# Reading a two-helix binder against a DUF3892 domain

## The starting design and how it sits

The target is a DUF3892 domain-containing protein from Hydrogenophaga, and the chain used here may be only one domain of it.

Target sequence: MHEFEISCISKPRNGLWHHQITHVGNLNHRWRLPSALIIRRIELNTETYYLLNRVTGRRSNIAVVQEPGQRPYLRAHAGGEWNDDLLSLRRCTARCNLVG

The binder is a 70-residue minibinder whose two helices, joined by a loop, both face the target.

Starting design: MEETEEEREKKIIILMIQKIFDIIALIELQEFVKDNPDLTPEERKEYKADMKQLEKMIKKKEKEIAKVAG

The two are predicted to dock like this:
């Protein structure tokens, strides 16, 4: 099973929260996907995703958070703990093609 | 024979699942835009373009399912 690197996100410019991330993607491989598709792929165990925090060197897995009364959302997880590294990624550019 | 009936049925099931995921992504994006009235006009335009692309992806999978089903 291949692990895919997430290197960019899409969210509203004023968005501060993980549930506002609508897309994740990869700048070098020029793709992005709706978060809803990533969530379904993770929940079915068909694909795995990770990120690299280039400031700290931390590698985190991307996982699904399910809180009562809320839609599931993506968050980074490393060493048994959740973190905010997903929010620190660069924004995906127009060169990142929306894929299915 | 180049393709068994079992292989054909698996292809159809996979395509149907992928289409369902595209539909969920479309609905969630529509709801996101509705739930976020403070999006800029540029952000709205980008999200609407993504919705149109998802609609194309859904229609493409519908056509492929029909082709495989024969």
């Amino acid at each position: 099973m291949h692990e895919f690197e997430i290197s960019c996100i899409s969210k509203p410019r004023n968005g501060l929260w993980h549930h506002q991330i609508t897309h994740v993607g990869n700048l070098n491989h020029r793709w992005r996907l709706p978060s809803a598709l990533i969530i379904r792929r993770i929940e079915l165990n068909t694909e795995t995703y990770y990120l690299l925090n280039r400031v700290t060197g931390r590698r985190s897995n991307i996982a699904v958070v399910q809180e009562p009364g809320q839609r599931p959302y993506l968050r980074a997880h490393a060493g048994g703990e959740w973190n905010d590294d997903l929010l620190s990624l660069r924004r995906c550019t127009a060169r990142c093609n929306l894929v299915g | 024979m180049e393709e068994t009936e079992e292989e054909r049925e698996k292809k159809i099931i996979i395509l149907m699942i992928q289409k369902i995921f595209d539909i969920i992504a479309l609905i969630e994006l529509q709801e996101f835009v509705k739930d976020n009235p403070d999006l800029t006009p540029e952000e709205r335009k980008e999200y609407k373009a993504d919705m149109k692309q998802l609609e194309k992806m859904i229609k493409k999978k519908e056509k492929e399912i029909a082709k495989v089903a024969g």

Every structure and every binding outcome described here comes from a computer prediction, not from an experiment.

In the starting pose, helix 1 of the binder places Phe21 against target residues Arg40 and Leu44, and tucks the small Ala25 against target Pro34 and Leu37. Further along, binder Glu31 pairs with target Arg71, and binder Phe32 covers target Pro12, Gln20 and Thr22. In the loop, binder Leu39 also touches target Pro12.

Helix 2 is more polar. Binder Glu43 hydrogen-bonds to the backbone of target Arg13, and binder Tyr47 hydrogen-bonds to target Thr22 while resting on Thr22 and His23. Binder Asp50 hydrogen-bonds to target His23, forms a salt bridge with target Arg32 and touches target Leu98, which binder Gln53 also contacts. Binder Leu54 sits on target Pro34, and binder Met57 covers target Val99 and Gly100.

## The central patch: Phe32, Tyr47 and Asp50

The first variant combines F32A in helix 1 with Y47V and D50L in helix 2. It scores far below the starting design in the prediction, so the start remains the best design so far. The model gives no pose reliable enough to read, so only the old contacts can guide us. Phe32 and Tyr47 supply aromatic surface over Thr22 and its neighbours, and Asp50 supplies the charge facing Arg32. The likely problem is that the substitutions remove aromatic surface and charge together, though their separate effects are unknown.

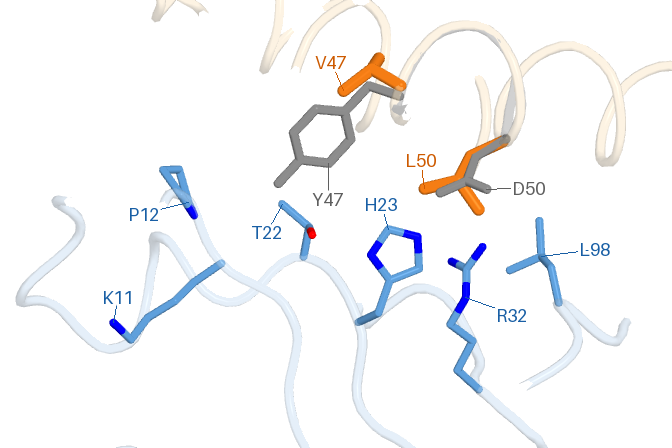
D50L and Y47V laid onto the earlier design's pose, with the old side chains gray, the new ones orange and target residues including Thr22, His23, Arg32 and Leu98 blue. In every panel, a dashed line is a polar contact in that particular model; a bond that most other predictions lack is treated as absent in the text.

## Helix 1 and the loop: Ala25, Leu29 and Asn36

The next variant carries A25R and L29K in helix 1, and N36A in the loop. Predicted affinity falls sharply, and the starting design stays in place. Again there is no dependable pose. Before the change, Ala25 fits against target Pro34 and Leu37, while Leu29 only grazes Thr22 and His23, and Asn36 only grazes Gln20. Arginine is much larger than alanine and charged, so it probably suits the nonpolar spot at Pro34 and Leu37 poorly. The other two substitutions may also contribute.

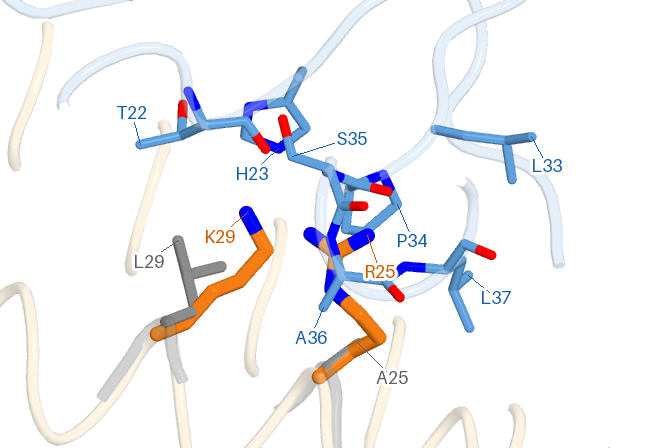
A25R and L29K laid onto the earlier design's pose, with target residues including Pro34, Ala36 and Leu37.

## The ends of the helices: Asp22 and Met57

This variant pairs D22N, in helix 1, with M57H, near the far end of helix 2. Predicted affinity increases, and both substitutions are carried forward in the new best design so far. Asn22 keeps a light touch on target Leu37 and adds one on Gly100. His57 keeps its contact with target Val99 but gives up the one with Gly100. Elsewhere, Phe21 now reaches Leu37 and Leu54 reaches Leu98, while Glu31 loses most of its contact with Arg71. The two added nonpolar contacts may help, but the pair cannot be separated.

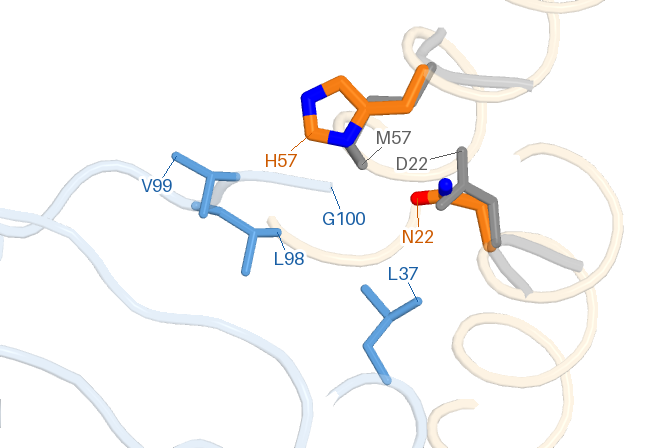
M57H and D22N, with target residues Leu37, Leu98, Val99 and Gly100.

## Phe21 and Glu43 at opposite ends of the site

The next variant joins F21Y in helix 1 to E43K in helix 2. It is predicted to weaken binding severely, and the best design so far is unchanged. No trustworthy pose comes back. Phe21 had been lying on target Leu37, Arg40 and Leu44, and Glu43 had been touching Pro12 and hydrogen-bonding to the backbone of Arg13. E43K reverses a charge beside the positively charged Arg13, which is a plausible source of trouble, but the contribution of F21Y is not isolated.

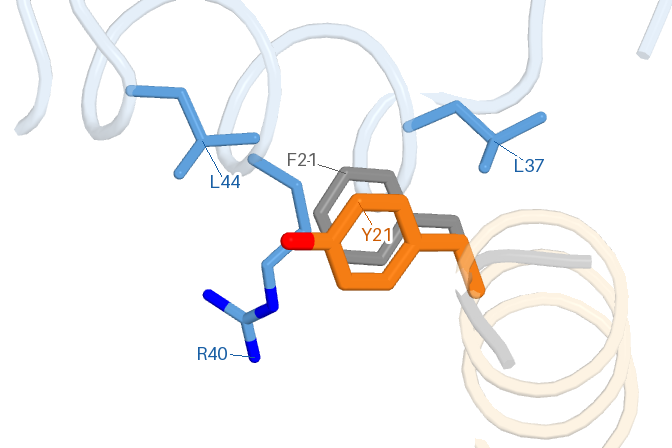
F21Y, with target residues Leu37, Arg40 and Leu44.

## Asn22 and Asp50

Here N22H in helix 1 comes with D50K in helix 2. The predicted effect is strongly negative, so neither substitution is kept. The pose cannot be read with confidence. Asn22 made only light contact with target Leu37 and Gly100, whereas Asp50 held a hydrogen bond to His23, a salt bridge with Arg32 and contact with Leu98. Lysine puts a positive charge where the binder had faced Arg32 with a negative one, so repulsion is the likeliest explanation.

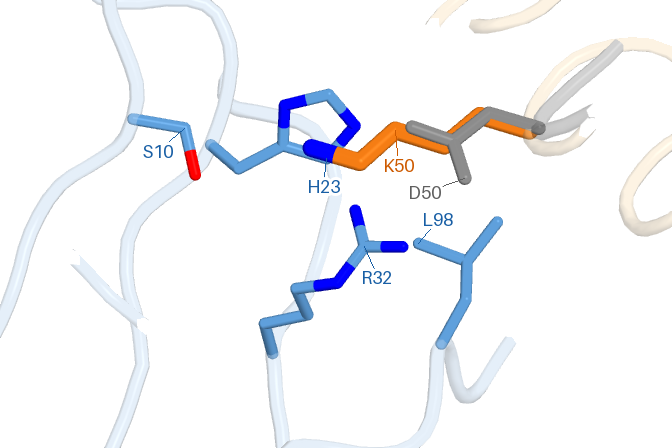
D50K laid onto the earlier design's pose, with target residues Ser10, His23, Arg32 and Leu98.

## Glu43 and Gln53 along helix 2

This variant changes two helix 2 residues, E43A and Q53R. It scores far below the best design so far in the prediction, which therefore stands. Ala43 has no lasting contact with the target, so both the touch on Pro12 and the hydrogen bond to the backbone of Arg13 are gone. Arg53 still rests on target Leu98, as Gln53 did, but now lies near Arg32, which carries the same charge. A lost hydrogen bond and new repulsion both fit the result, and the model does not say which matters more.

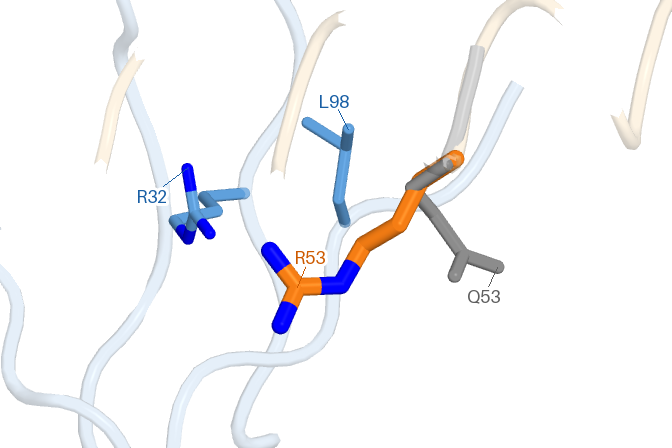
Q53R, with target residues Arg32 and Leu98.

## Glu31 and Phe32 near the end of helix 1

Two neighbours change together, E31S and F32D. Predicted affinity drops by a large margin, and the best design so far is retained. Glu31 had only a slight contact with target Arg71, and Ser31 has none that lasts. Asp32 forms a salt bridge with Arg71, but the contacts of Phe32 with Pro12, Gln20 and Thr22 disappear. His57 also regains Gly100. The new salt bridge probably does not make up for the aromatic surface that is lost.

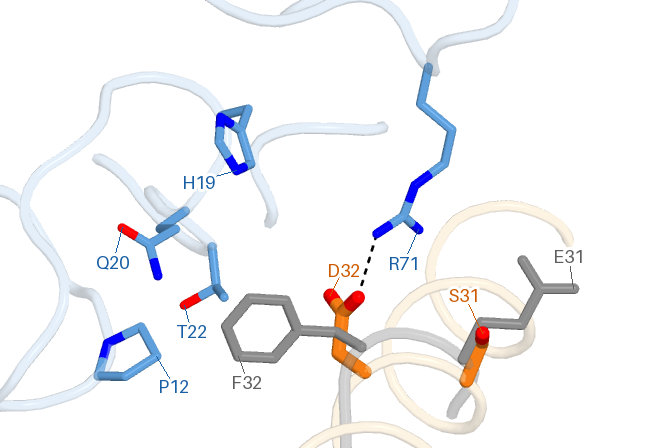
F32D and E31S, with target residues including Pro12, Gln20, Thr22 and Arg71.

## Ala25, Glu43 and Asp50 together

The next variant contains A25N in helix 1, with E43Y and D50E in helix 2. It is predicted to weaken binding greatly, and nothing is carried forward. There is no reliable pose to compare. All three original residues had clear roles: Ala25 against Pro34 and Leu37, Glu43 at Pro12 and the backbone of Arg13, and Asp50 at His23, Arg32 and Leu98. D50E preserves the charge in a longer side chain, while A25N brings polarity to a nonpolar spot and E43Y removes a charge. The loss may be shared among them.

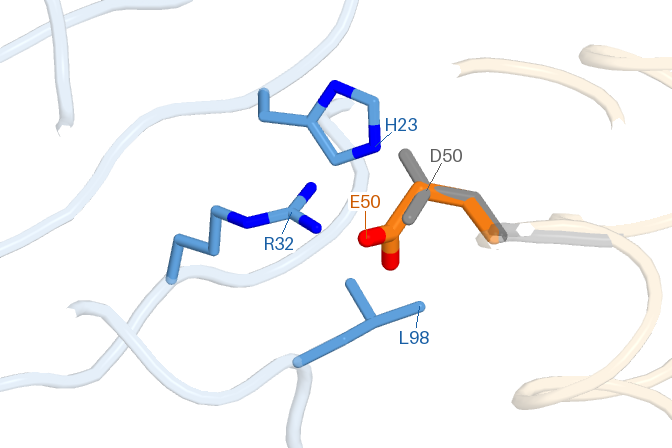
D50E laid onto the earlier design's pose, with target residues His23, Arg32 and Leu98.

## Phe21, Ala25 and Asp50 trimmed

F21A and A25G in helix 1 are combined with D50S in helix 2. Predicted affinity falls far below that of the best design so far, which is kept. Ala21 only brushes target Leu37, having lost Arg40 and Leu44. Gly25 makes slight contact with Ala36 and Leu37 and no longer covers Pro34. Ser50 keeps the hydrogen bond to His23 but loses the salt bridge with Arg32 and the contact with Leu98. Phe32 also loses Gln20, while His57 gains Gly100. The simplest inference is that smaller side chains leave too much contact unfilled.

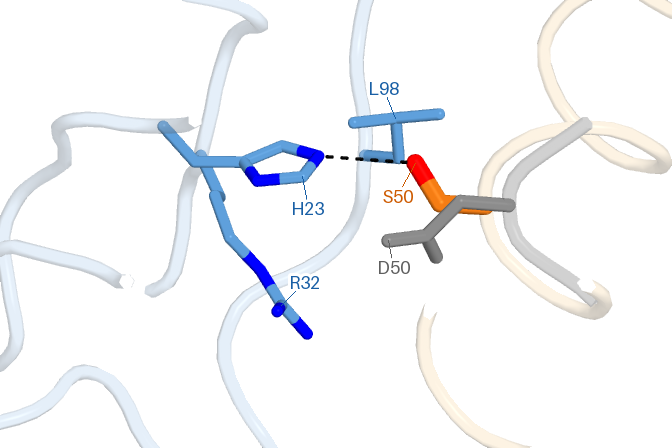
D50S, with target residues His23, Arg32 and Leu98.

## Phe21 and Glu28 on the arginine side

Both substitutions in this variant, F21L and E28R, lie in helix 1. The predicted affinity is about the same, so the best design so far does not change. Leu21 keeps Arg40 but loses Leu37 and Leu44, and Ala25 also loses Leu37. Glu28 had formed salt bridges with target Arg40 and Arg71. Arg28 instead lies against Ala36 and Arg71, close to a matching positive charge. These contacts alone would suggest a loss, so they do not explain the near-level result.

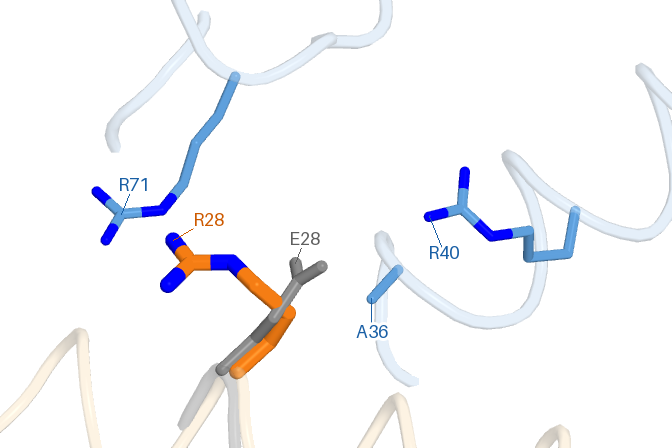
E28R, with target residues Ala36, Arg40 and Arg71.

## Phe21 and Asp50 as tyrosines

This variant places tyrosine at two sites, F21Y in helix 1 and D50Y in helix 2. The predicted effect is strongly negative, and the best design so far remains. The pose is too uncertain to interpret. The old contacts show what was at stake: Phe21 on Leu37, Arg40 and Leu44, and Asp50 with His23, Arg32 and Leu98. Tyrosine at position 50 is bulky and lacks aspartate's negative charge, which probably leaves Arg32 without its partner.

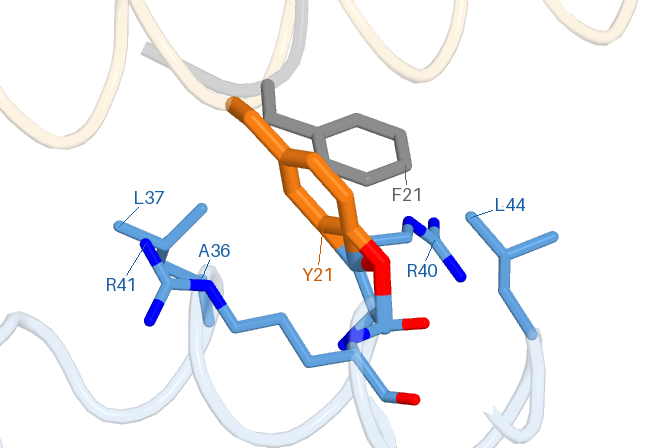
F21Y, with target residues Ala36, Leu37, Arg40, Arg41 and Leu44.

## Asn22 and the loop residue Leu39

N22L in helix 1 is paired with L39W in the loop. It scores far below the best design so far in the prediction, and both substitutions are dropped. Yet Leu22 makes fuller contact with target Leu37 and Gly100 than Asn22 did, and Trp39 still touches Pro12. Binder Glu46 gains a salt bridge with target Arg91, and His57 gains Gly100. The only loss listed is Phe21 from Leu37. The contacts do not account for so large a drop.

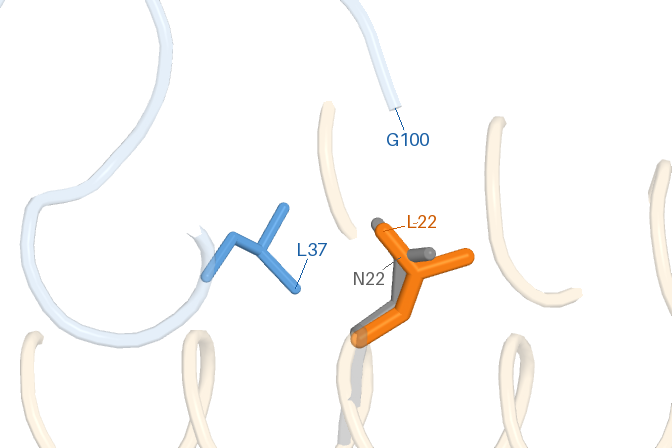
N22L, with target residues Leu37 and Gly100.

## Ala25 and Asp50 again

A25Q in helix 1 now joins D50E in helix 2. Predicted affinity decreases sharply, leaving the best design so far as it was. No pose can be trusted here. Glutamine is larger and more polar than the alanine that fits beside Pro34 and Leu37, and glutamate is longer than the aspartate facing His23 and Arg32. A change in size at one or both sites is a reasonable inference, but the variant does not tell them apart.

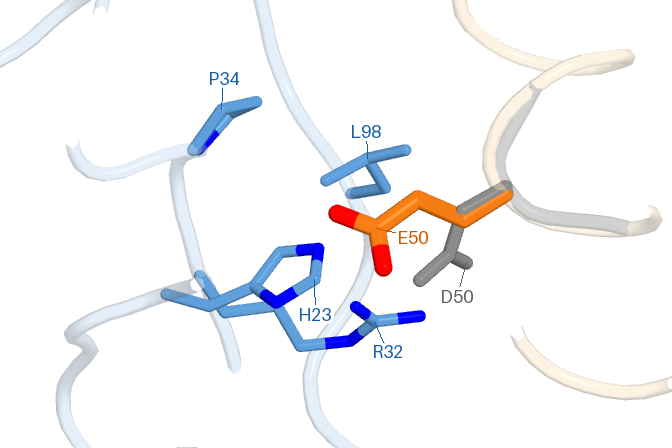
D50E laid onto the earlier design's pose, with target residues His23, Arg32, Pro34 and Leu98.

## Phe21, Glu43 and Asp50 with acidic and amide side chains

The next variant combines F21E in helix 1 with E43D and D50Q in helix 2. It is predicted to weaken binding, a plain loss but not among the largest, and the best design so far is kept. Glu21 holds Leu37 and Arg40 and adds a salt bridge with Arg40. Asp43 keeps its hydrogen bond to the backbone of Arg13 and adds salt bridges with Arg13 and Arg91. Gln50, however, has no salt bridge with Arg32 and no contact with Leu98, though it lies against His23 and Arg32. Ala25 loses Leu37, Leu54 loses Pro34, and Glu28 loses its salt bridge with Arg40. Losing the charge at position 50 may outweigh the new pairs.

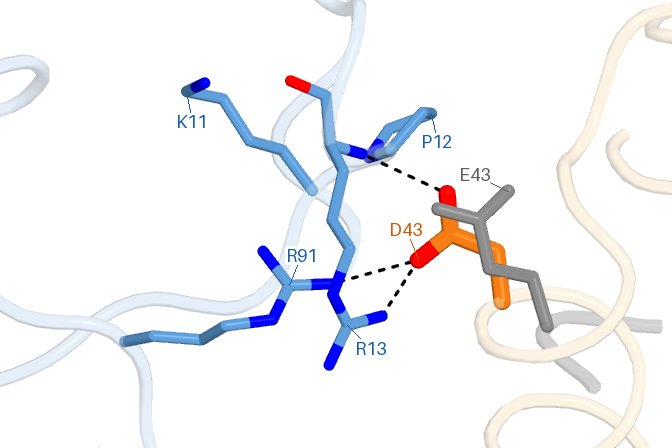
E43D, with target residues Lys11, Pro12, Arg13 and Arg91.

## Phe21 and Leu54 across the two helices

F21Y in helix 1 appears here with L54F in helix 2. Predicted affinity falls by a wide margin, and neither substitution is adopted. Tyr21 touches only Arg40, having lost Leu37 and Leu44. Phe54 spreads further than Leu54, reaching Leu37 and Gly100 as well as Pro34 and Leu98. Glu28 loses its salt bridge with Arg40. The larger ring at position 54 may crowd the site despite its added contacts, but the evidence for this is weak.

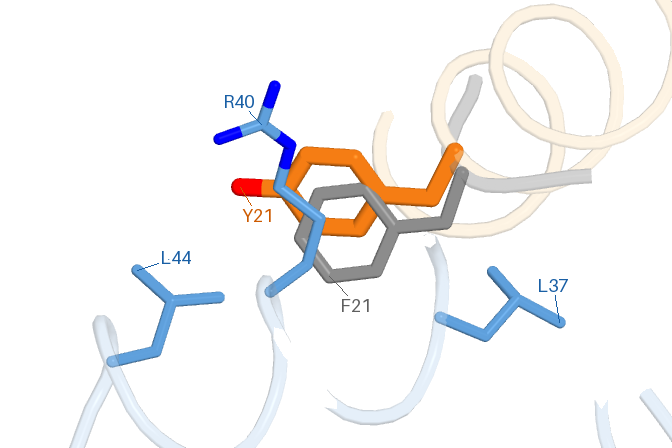
F21Y, with target residues Leu37, Arg40 and Leu44.

## Ile17, Thr40 and Lys61 at the edges

This variant carries I17S in helix 1, T40S in the loop and K61Y near the end of helix 2. Predicted affinity rises, and all three substitutions join the new best design so far. Positions 17 and 40 have no lasting target contact before or after. Lys61 had none either, but Tyr61 rests on target Gly100 and hydrogen-bonds to its backbone. His57 gains Gly100 too, while Glu28 loses its salt bridge with Arg40, Phe32 loses Gln20 and Leu54 loses Pro34. Tyr61 is the likeliest contributor, since it alone among the new residues meets the target.

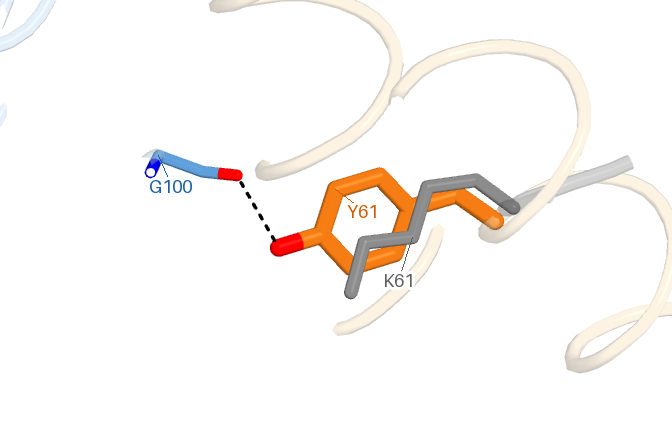
K61Y, with target residue Gly100.

## Ile24 and Lys34 in helix 1

I24L and K34R are both conservative substitutions in helix 1. The predicted affinity stays about level, and the best design so far is not replaced. Ile24 had only grazed target Ala36, and Leu24 makes no steady contact. Position 34 does not meet the target with either lysine or arginine. Similar side chains at sites with little or no contact would be expected to change little.

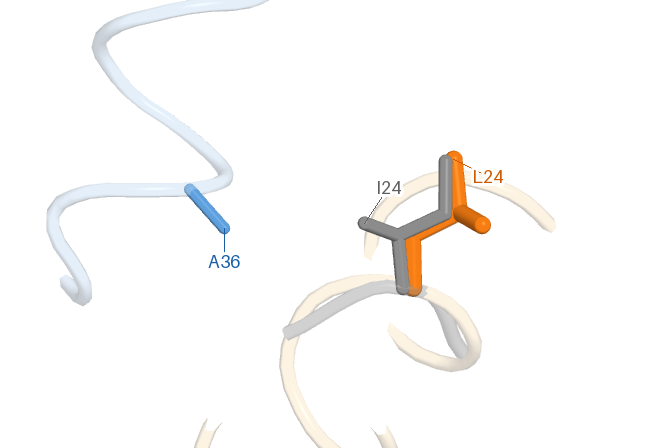
I24L, with target residue Ala36.

## Phe21 and Glu28 beside Arg40 and Arg41

This variant pairs F21D with E28H, both in helix 1. It is predicted to strengthen binding, and both substitutions are carried forward. Asp21 keeps contact with Leu37 and Arg40, gives up Leu44, and forms salt bridges with Arg40 and Arg41. His28 settles against Ala36, where Glu28 had only light contact with Ala36 and Arg71. Ile20 gains Arg40, Phe32 recovers Gln20 and Leu54 recovers Pro34, while His57 loses Gly100. The negative charge of Asp21 between two arginines is a likely reason, although E28H is not tested apart from it.

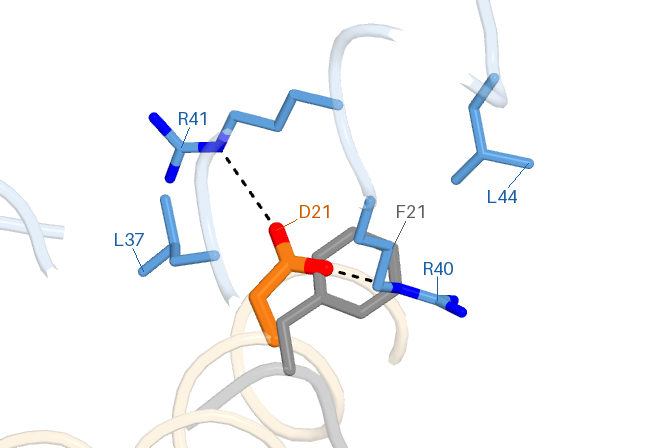
F21D, with target residues Leu37, Arg40, Arg41 and Leu44.

## The overall best design

The variant with F21D and E28H is the overall best. It also carries D22N, M57H, I17S, T40S and K61Y, and its predicted affinity is far above that of the starting design.

Final design: MEETEEEREKKIIILMSQKIDNIIALIHLQEFVKDNPDLSPEERKEYKADMKQLEKHIKKYEKEIAKVAG

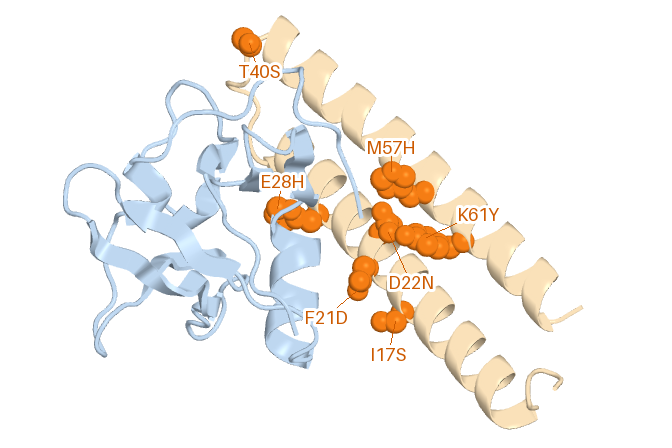
The whole final complex, with the target pale blue, the binder pale orange and the side chains that differ from the start shown as orange spheres.

## What this target wants from a binder

The predictions favor a binder that matches the target's arginines with acidic side chains and covers its nonpolar patches with side chains of fitting size. On helix 2, Asp50 faces target His23 and Arg32, and every variant that replaces it scores lower, even with glutamate. Each of those variants carries other substitutions, so the evidence is consistent but not isolated. Glu43 is similar: it bonds to the backbone of Arg13, and no variant that changes it improves the prediction.

On helix 1, position 25 favors a small nonpolar residue against Pro34 and Leu37. Arginine, asparagine, glutamine and glycine all appear in variants with large predicted losses. Position 32 favors the aromatic Phe32 over Pro12, Gln20 and Thr22, and Tyr47 appears to serve the same area from helix 2. Position 21 accepts aspartate beside Arg40 and Arg41. Glutamate there also pairs with Arg40, but in a variant that alters Asp50 as well, so the two acids cannot be compared fairly. Tyrosine at 21 appears only in variants with large losses.

Near Val99 and Gly100, the predictions favor His57 and Tyr61, the latter with a hydrogen bond to the backbone of Gly100. What to avoid is positive charge facing Arg13 or Arg32, bulky or polar groups at position 25, and loss of the aromatic surface at position 32. Extra contacts alone are a poor guide: the variants with N22L and L39W, and with F21Y and L54F, gain some and still fall far in the prediction.